Our target is a toxin-antitoxin system antitoxin component from Bacillota, a ribbon-helix-helix domain protein, possibly just one domain of it.

The target sequence is: MMEAIYTFNGKDITMNVCLQIRAVVNIIQEQLNLSFEDAMLEFYRSETYKTLQQTENALWAESPEFITDMFFAEREGREF

The starting nanobody, numbered sequentially along its chain, is: QVQLQESGGGLVQAGGSLRLSCAASGTISSKTRYGWYRQAPGKERELVAGISSRGRTNYADSVKSRFTISRDNAKNTVYLQMNSLKPEDTAVYYCAAFVYRGGLKVYWGQGTQVTVSS

Co-folded model of the target and the binder:
Amino acid sequence: MMEAIYTFNGKDITMNVCLQIRAVVNIIQEQLNLSFEDAMLEFYRSETYKTLQQTENALWAESPEFITDMFFAEREGREF
Amino acid sequence: QVQLQESGGGLVQAGGSLRLSCAASGTISSKTRYGWYRQAPGKERELVAGISSRGRTNYADSVKSRFTISRDNAKNTVYLQMNSLKPEDTAVYYCAAFVYRGGLKVYWGQGTQVTVSS
Repeated sequence: MMEAIYTFNGKDITMNVCLQIRAVVNIIQEQLNLSFEDAMLEFYRSETYKTLQQTENALWAESPEFITDMFFAEREGREF
Repeated sequence: QVQLQESGGGLVQAGGSLRLSCAASGTISSKTRYGWYRQAPGKERELVAGISSRGRTNYADSVKSRFTISRDNAKNTVYLQMNSLKPEDTAVYYCAAFVYRGGLKVYWGQGTQVTVSS
């Protein structure tokens, strides 16, 4: 039985969060022309990733495009 | 730079209804996300309901089907309709706004008391 890493309102949303991470990293990879591993490292360093892990704010329920836009706004020092 | 003002709290009998409002002002945008939280005496603050930038909602199990969060972007206002209130819903209710400016910033209102008598 897999232990829940991420929960929201008592529900196991680990799969939802993991799928979002993959989708976002794929977009970053394409836009920055990076290997998957390098795009993962860029995302994992970001405050956007830390925010995604704080499941109470429900960022995981936004689209991958919303989350990716947040990542690039952070990276570029822009307001989101 | 964001100010939130809650209103609509008060005393109500069990089974009754209240509608909370949260008016937001300052540096907000269509991408701002909101949530309602509550804190009862002696307990930790808990999420009640959230609403995404595109209007997608989420709820704590304890309030699901009884509470409805909504937003009016023209008025920069978020609402919490609370039906079928129970004594365990008694708490101070807080509005939160999630804003990104070089990182996540969370702004809180001062809170509005909701008291549900049996």

Every structure here is computed, and the effect of each replacement is inferred from those predictions rather than measured.

We begin by examining G102R, in the binder's CDR3. Binding to the target is predicted to be diminished by it. Gly102 only grazes the target's Arg78, and with arginine there, the nanobody can no longer be placed on the target with confidence. A second positive charge near Arg78 may be unwelcome, or the loop may need glycine's small size and flexibility. The starting design remains our reference, the best design so far.

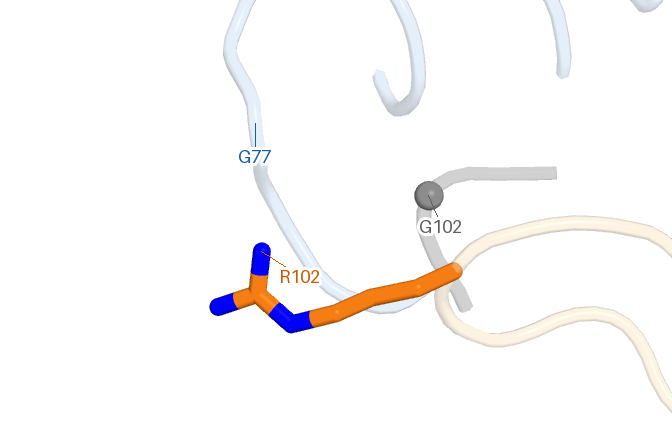
G102R is shown near the target's Gly77, with the old side chain in gray, the new one in orange and target residues in blue. In every panel, a dashed line is a polar contact in that particular model; the text counts only contacts that most of the models share.

Applied to this binder, K31E in CDR1 is predicted to be detrimental to binding. Lys31 lies against the target's Phe66 and Phe80, while the glutamate candidate has no reliable pose. Lysine offers aromatic rings a long hydrocarbon stem. Glutamate shortens that stem and brings a negative charge to an already acidic target, which may explain the decline.

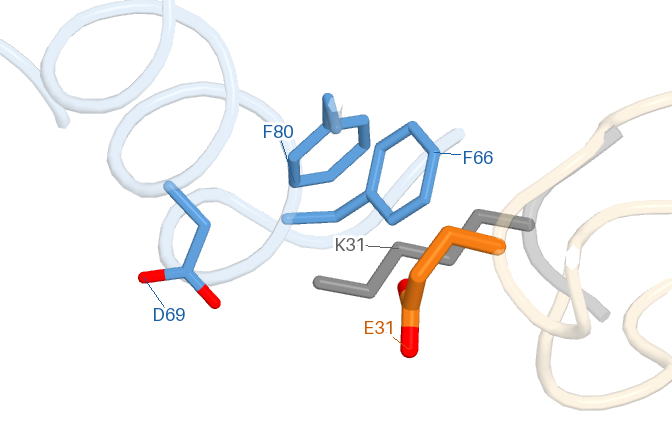
K31E is shown with the target's Phe66, Asp69 and Phe80.

When R33I in CDR1 and R54G in CDR2 are introduced together into the reference, predicted binding declines. Arg33 hydrogen-bonds to the backbone of the target's Asn57 and rests against Glu62, whereas Arg54 has no consistent partner. The candidate's placement is uncertain. Isoleucine cannot make that side-chain hydrogen bond, so position 33 is the natural suspect, but we cannot separate the two replacements.

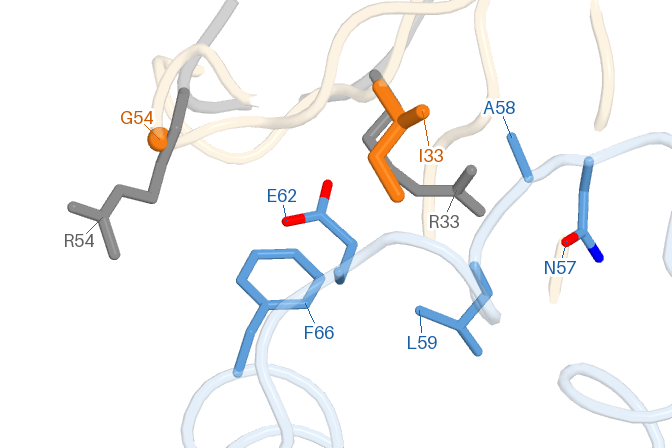
R33I and R54G are shown with the target's Asn57, Ala58, Leu59, Glu62 and Phe66.

Here we examine a pair in CDR3, Y100L and R101Y. Predicted binding is weakened by it. In the reference, Tyr100 sits against the target's Thr51, Met70 and Phe80, and its backbone hydrogen-bonds to that of Phe80. Next door, Arg101 forms a salt bridge with the target's Glu79. The candidate gives up both the ring at 100 and the charge at 101, and it finds no dependable pose. Either loss could be responsible.

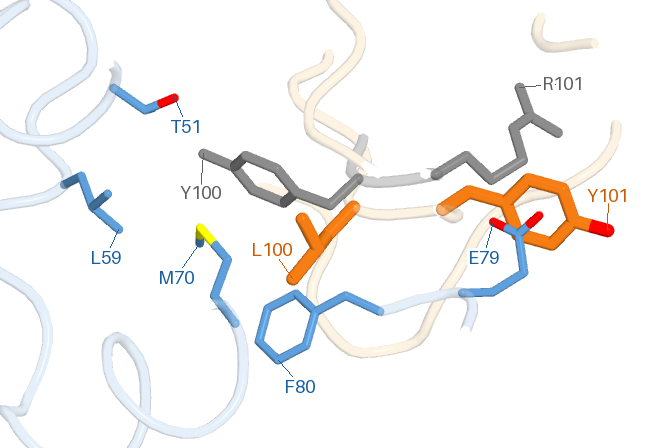
Y100L and R101Y, laid onto the earlier design's pose, are shown with the target's Thr51, Leu59, Met70, Glu79 and Phe80.

In CDR2, Y59W is predicted to be unfavorable for binding. Tyr59 hydrogen-bonds to Asn9, in a loop of the target, and with tryptophan the complex becomes uncertain. Notice that this bond comes from the binder's backbone, which tryptophan also has, so the contact alone does not explain the result. Perhaps the larger ring disturbs its surroundings.

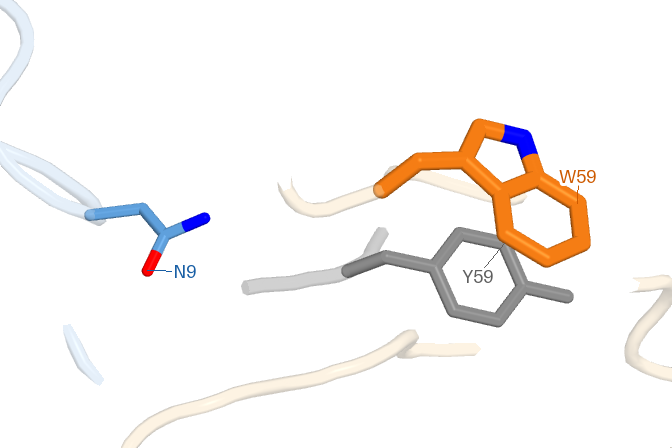
Y59W is shown with the target's Asn9.

When Y100V goes into the reference's CDR3, modelled binding declines. Tyrosine's contacts with the target's Thr51, Met70 and Phe80 give way to a complex with no well-defined arrangement. Valine is hydrophobic, but it is short and branches close to the backbone, so it probably cannot span the surface that the ring covers.

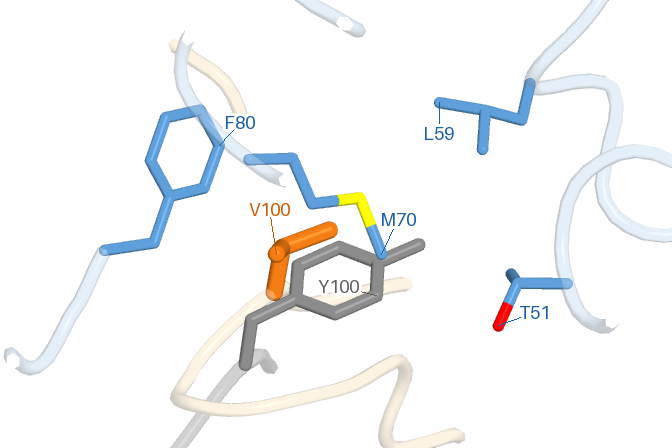
Y100V is shown with the target's Thr51, Leu59, Met70 and Phe80.

Now we examine Y100L on its own. Binding is predicted to be diminished by it, and again no trustworthy pose emerges. Leucine reaches farther than valine but still lacks a flat face to offer the target's Met70 and Phe80. This replacement is therefore enough to do harm with Arg101 intact, which leaves the effect of R101Y unknown.

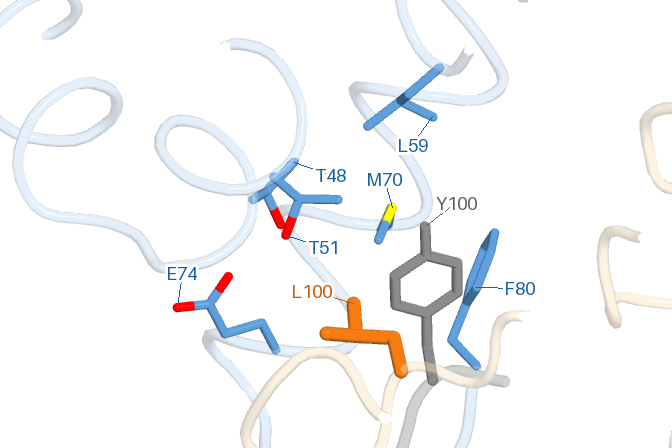
Y100L is shown with the target's Thr48, Thr51, Leu59, Met70, Glu74 and Phe80.

Applied to CDR3, L104I is predicted to be detrimental to binding. Leu104 leans on Thr51, in a helix of the target, while the isoleucine candidate cannot be positioned reliably. The two side chains have the same atoms and differ in where they branch, so I would infer that shape matters here. At this point, our reference is still the starting design.

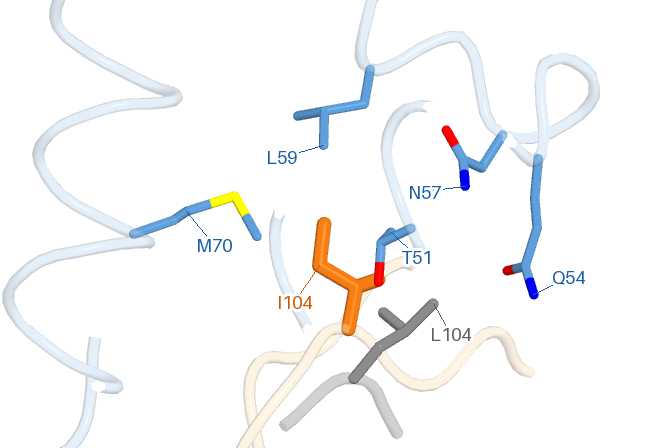
L104I is shown with the target's Thr51, Gln54, Asn57, Leu59 and Met70.

When S52L and N58L, both in CDR2, are introduced into the reference, predicted binding improves greatly. Ser52 only brushes the target's Glu62, whereas Leu52 settles against both Ala61 and Glu62. Leu58 keeps the contact that Asn58 has with the target's Phe8, but now presents a nonpolar side chain to the ring. Burying more hydrophobic surface is a plausible reason for the gain, though neither leucine is tested alone.

The binder's framework responds too. Tyr37 now touches the target's Glu56, Arg45 forms a salt bridge with that glutamate, and the backbone of Leu47 hydrogen-bonds to the target's Asn9. The binder's Lys31 leaves Phe66, and its Lys64 is no longer close to the like charge of the target's Lys11. We carry both leucines forward in a new reference.

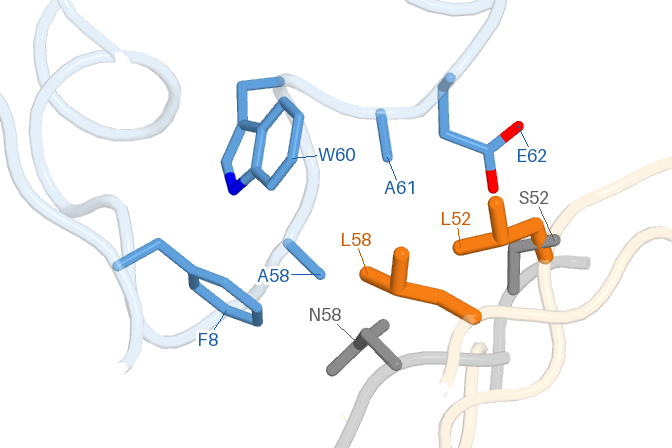
S52L and N58L are shown with the target's Phe8, Ala58, Trp60, Ala61 and Glu62.

Here we examine R33T in CDR1. Predicted binding is sharply diminished by it. In this reference, Arg33 hydrogen-bonds to the backbone of the target's Asn57 and Ala58, lies against Glu62 and Phe66, and forms a salt bridge with Glu62. Threonine makes only glancing contact with Asn57 and Glu62, and seems too short to stand in for arginine. The binder's Tyr37 and Arg45 also lose their hold on Glu56, so the effect extends beyond the replaced residue.

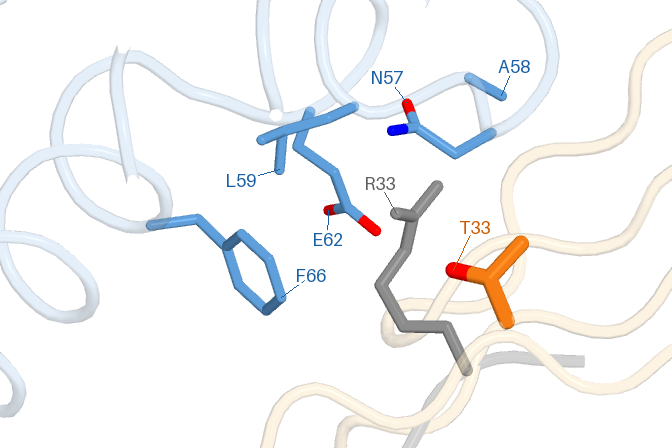
R33T is shown with the target's Asn57, Ala58, Leu59, Glu62 and Phe66.

At the same position, R33E is predicted to be highly detrimental to binding. The arginine's network of contacts is replaced by a complex with no credible pose. Glutamate cannot donate hydrogen bonds to the target's backbone carbonyls, and it would set a negative charge beside Glu62. Repulsion may contribute, but neutral threonine also fares badly, so the loss of arginine itself is the common thread.

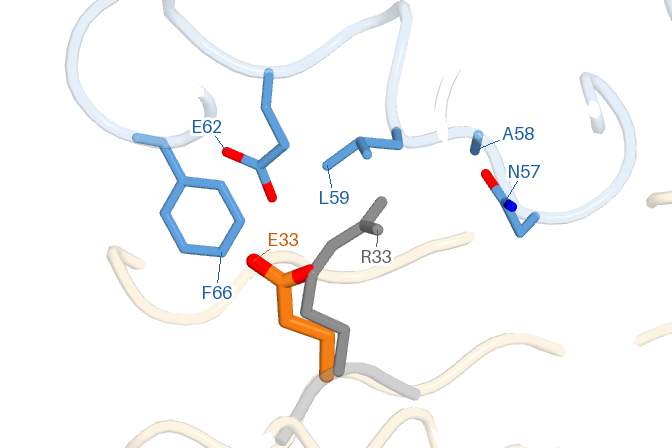
R33E, laid onto the earlier design's pose, is shown with the target's Asn57, Ala58, Leu59, Glu62 and Phe66.

When Y100F is introduced into the reference's CDR3, predicted binding improves. Tyrosine contacts the target's Thr51, Met70 and Phe80. Phenylalanine keeps Met70 and Phe80, leaves Thr51, and picks up the helical residues Glu47, Thr48 and Glu74. Set this beside the earlier leucine and valine candidates, and the likely lesson is that the site wants an aromatic ring, which may seat better without its hydroxyl. Phe100 joins the two leucines in the reference.

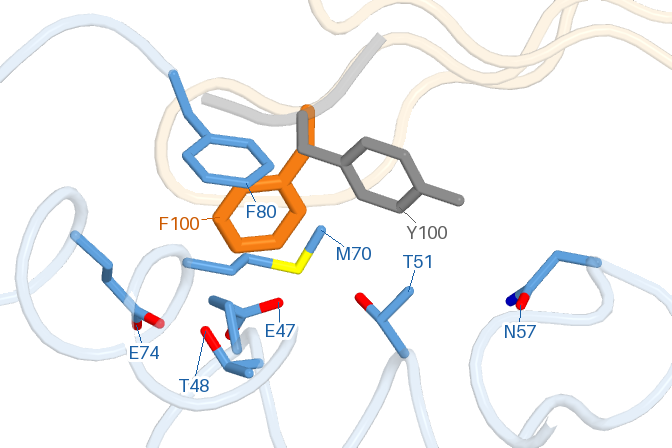
Y100F is shown with the target's Glu47, Thr48, Thr51, Asn57, Met70, Glu74 and Phe80.

Next we examine R33S in CDR1. Binding is predicted to be greatly diminished by it. Arg33 now hydrogen-bonds to the backbone of the target's Asn57 and rests on Leu59 and Phe66, while serine scarcely reaches Asn57. The binder's Phe100 trades Glu47 and Thr48 for Leu59, and its Ser29 loses a hydrogen bond to the backbone of Phe80. Arginine appears to help hold the surrounding interface in position. It has no salt bridge with Glu62 in this reference, which suggests that its reach and hydrogen bonding matter in their own right.

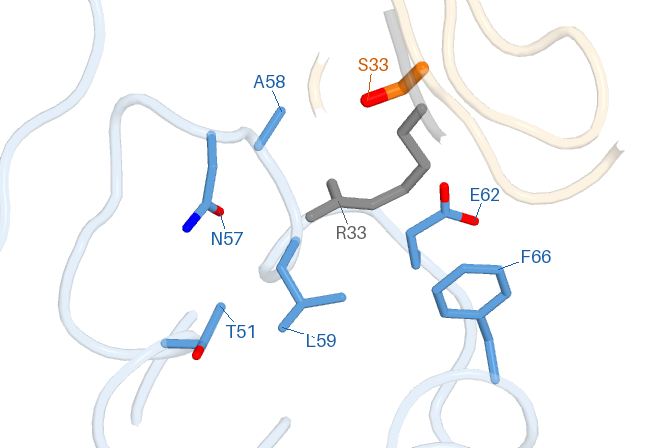
R33S is shown with the target's Thr51, Asn57, Ala58, Leu59, Glu62 and Phe66.

Applied to this binder, G102H in CDR3 is predicted to be unfavorable for binding. Glycine and histidine both just skim the target's Glu47, so the contacts offer no explanation. Since arginine also does worse here, the loop may depend on glycine's backbone freedom or have little room for a large side chain. We keep Gly102.

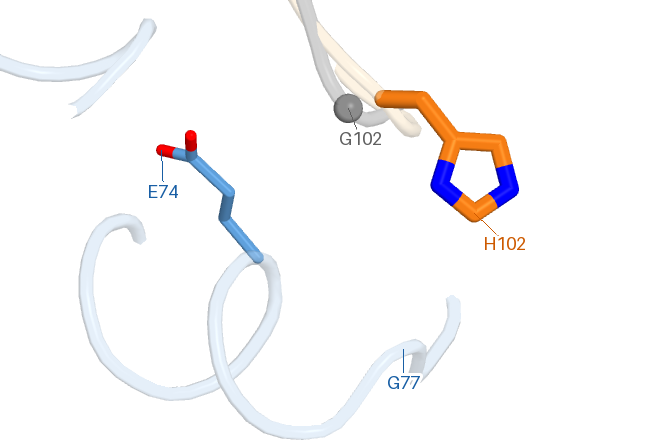
G102H is shown with the target's Glu74 and Gly77.

When R33A in CDR1 and F100H in CDR3 enter the reference together, modelled binding declines steeply, and no convincing pose remains. Alanine cannot reproduce arginine's hydrogen bond to the target's Asn57 or its reach to Leu59 and Phe66. Histidine keeps a ring at 100, but a smaller and more polar one to set against Met70 and Phe80. The other results at 33 suggest that losing arginine could be enough, so we cannot judge histidine separately.

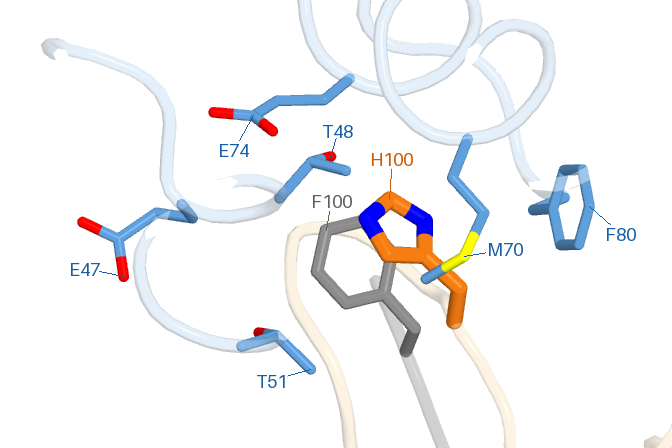
F100H is shown with the target's Glu47, Thr48, Thr51, Met70, Glu74 and Phe80.

Here we examine V106S in CDR3. Predicted binding is enhanced by it. Neither valine nor serine makes a lasting contact with the target, so direct contacts do not account for the gain. Serine might subtly change how the loop sits, but that is conjecture. This candidate becomes the reference.

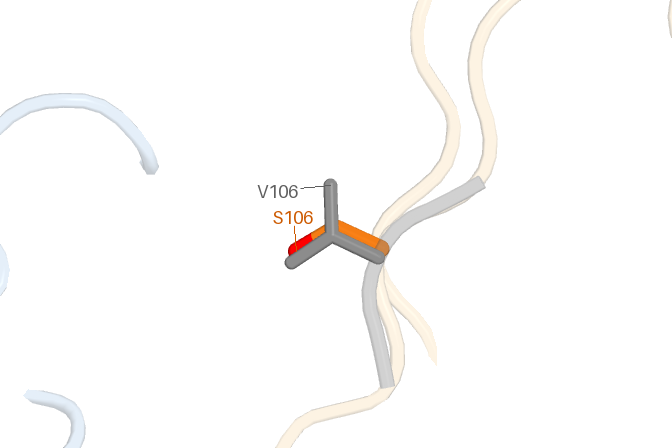
V106S is shown with no target residue close enough to be drawn.

That makes the best design overall the one carrying S52L, N58L, Y100F and V106S. It is predicted to bind far better than the starting nanobody, and its interface is modelled with confidence.

Its sequence is: QVQLQESGGGLVQAGGSLRLSCAASGTISSKTRYGWYRQAPGKERELVAGILSRGRTLYADSVKSRFTISRDNAKNTVYLQMNSLKPEDTAVYYCAAFVFRGGLKSYWGQGTQVTVSS

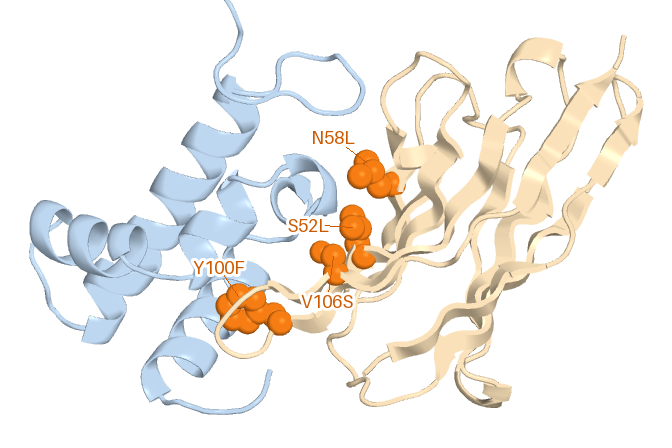
The whole final complex is shown with the target in pale blue, the binder in pale orange and the side chains that differ from the start as orange spheres.

So what does this target want from a binder? The predictions favor a long, hydrogen-bonding arginine at binder position 33, reaching the target's Asn57 and lying along Leu59, Glu62 and Phe66. At 100 they favor an aromatic ring against Met70 and Phe80, with phenylalanine preferred to tyrosine. They also favor leucines at 52 and 58, taken as a pair, the first on Ala61 and Glu62 and the second on Phe8.

Around these positions, the best model answers the target's charges. The binder's Lys31 pairs with Asp69, Arg45 with Glu56, Arg56 with Glu62, Arg101 with Glu79, and Asp61 with Lys11. Of those binder residues only Lys31 is tested alone, so the others rest mainly on the modelled structure. Serine is favored over valine at 106, for reasons the contacts do not reveal.

As for what to avoid, the predictions disfavor short or acidic side chains at 33, glutamate at 31, leucine or valine at 100, and large side chains in place of Gly102. Even conservative replacements call for care, since Tyr59 is preferred to tryptophan and Leu104 to isoleucine, at least in the starting design.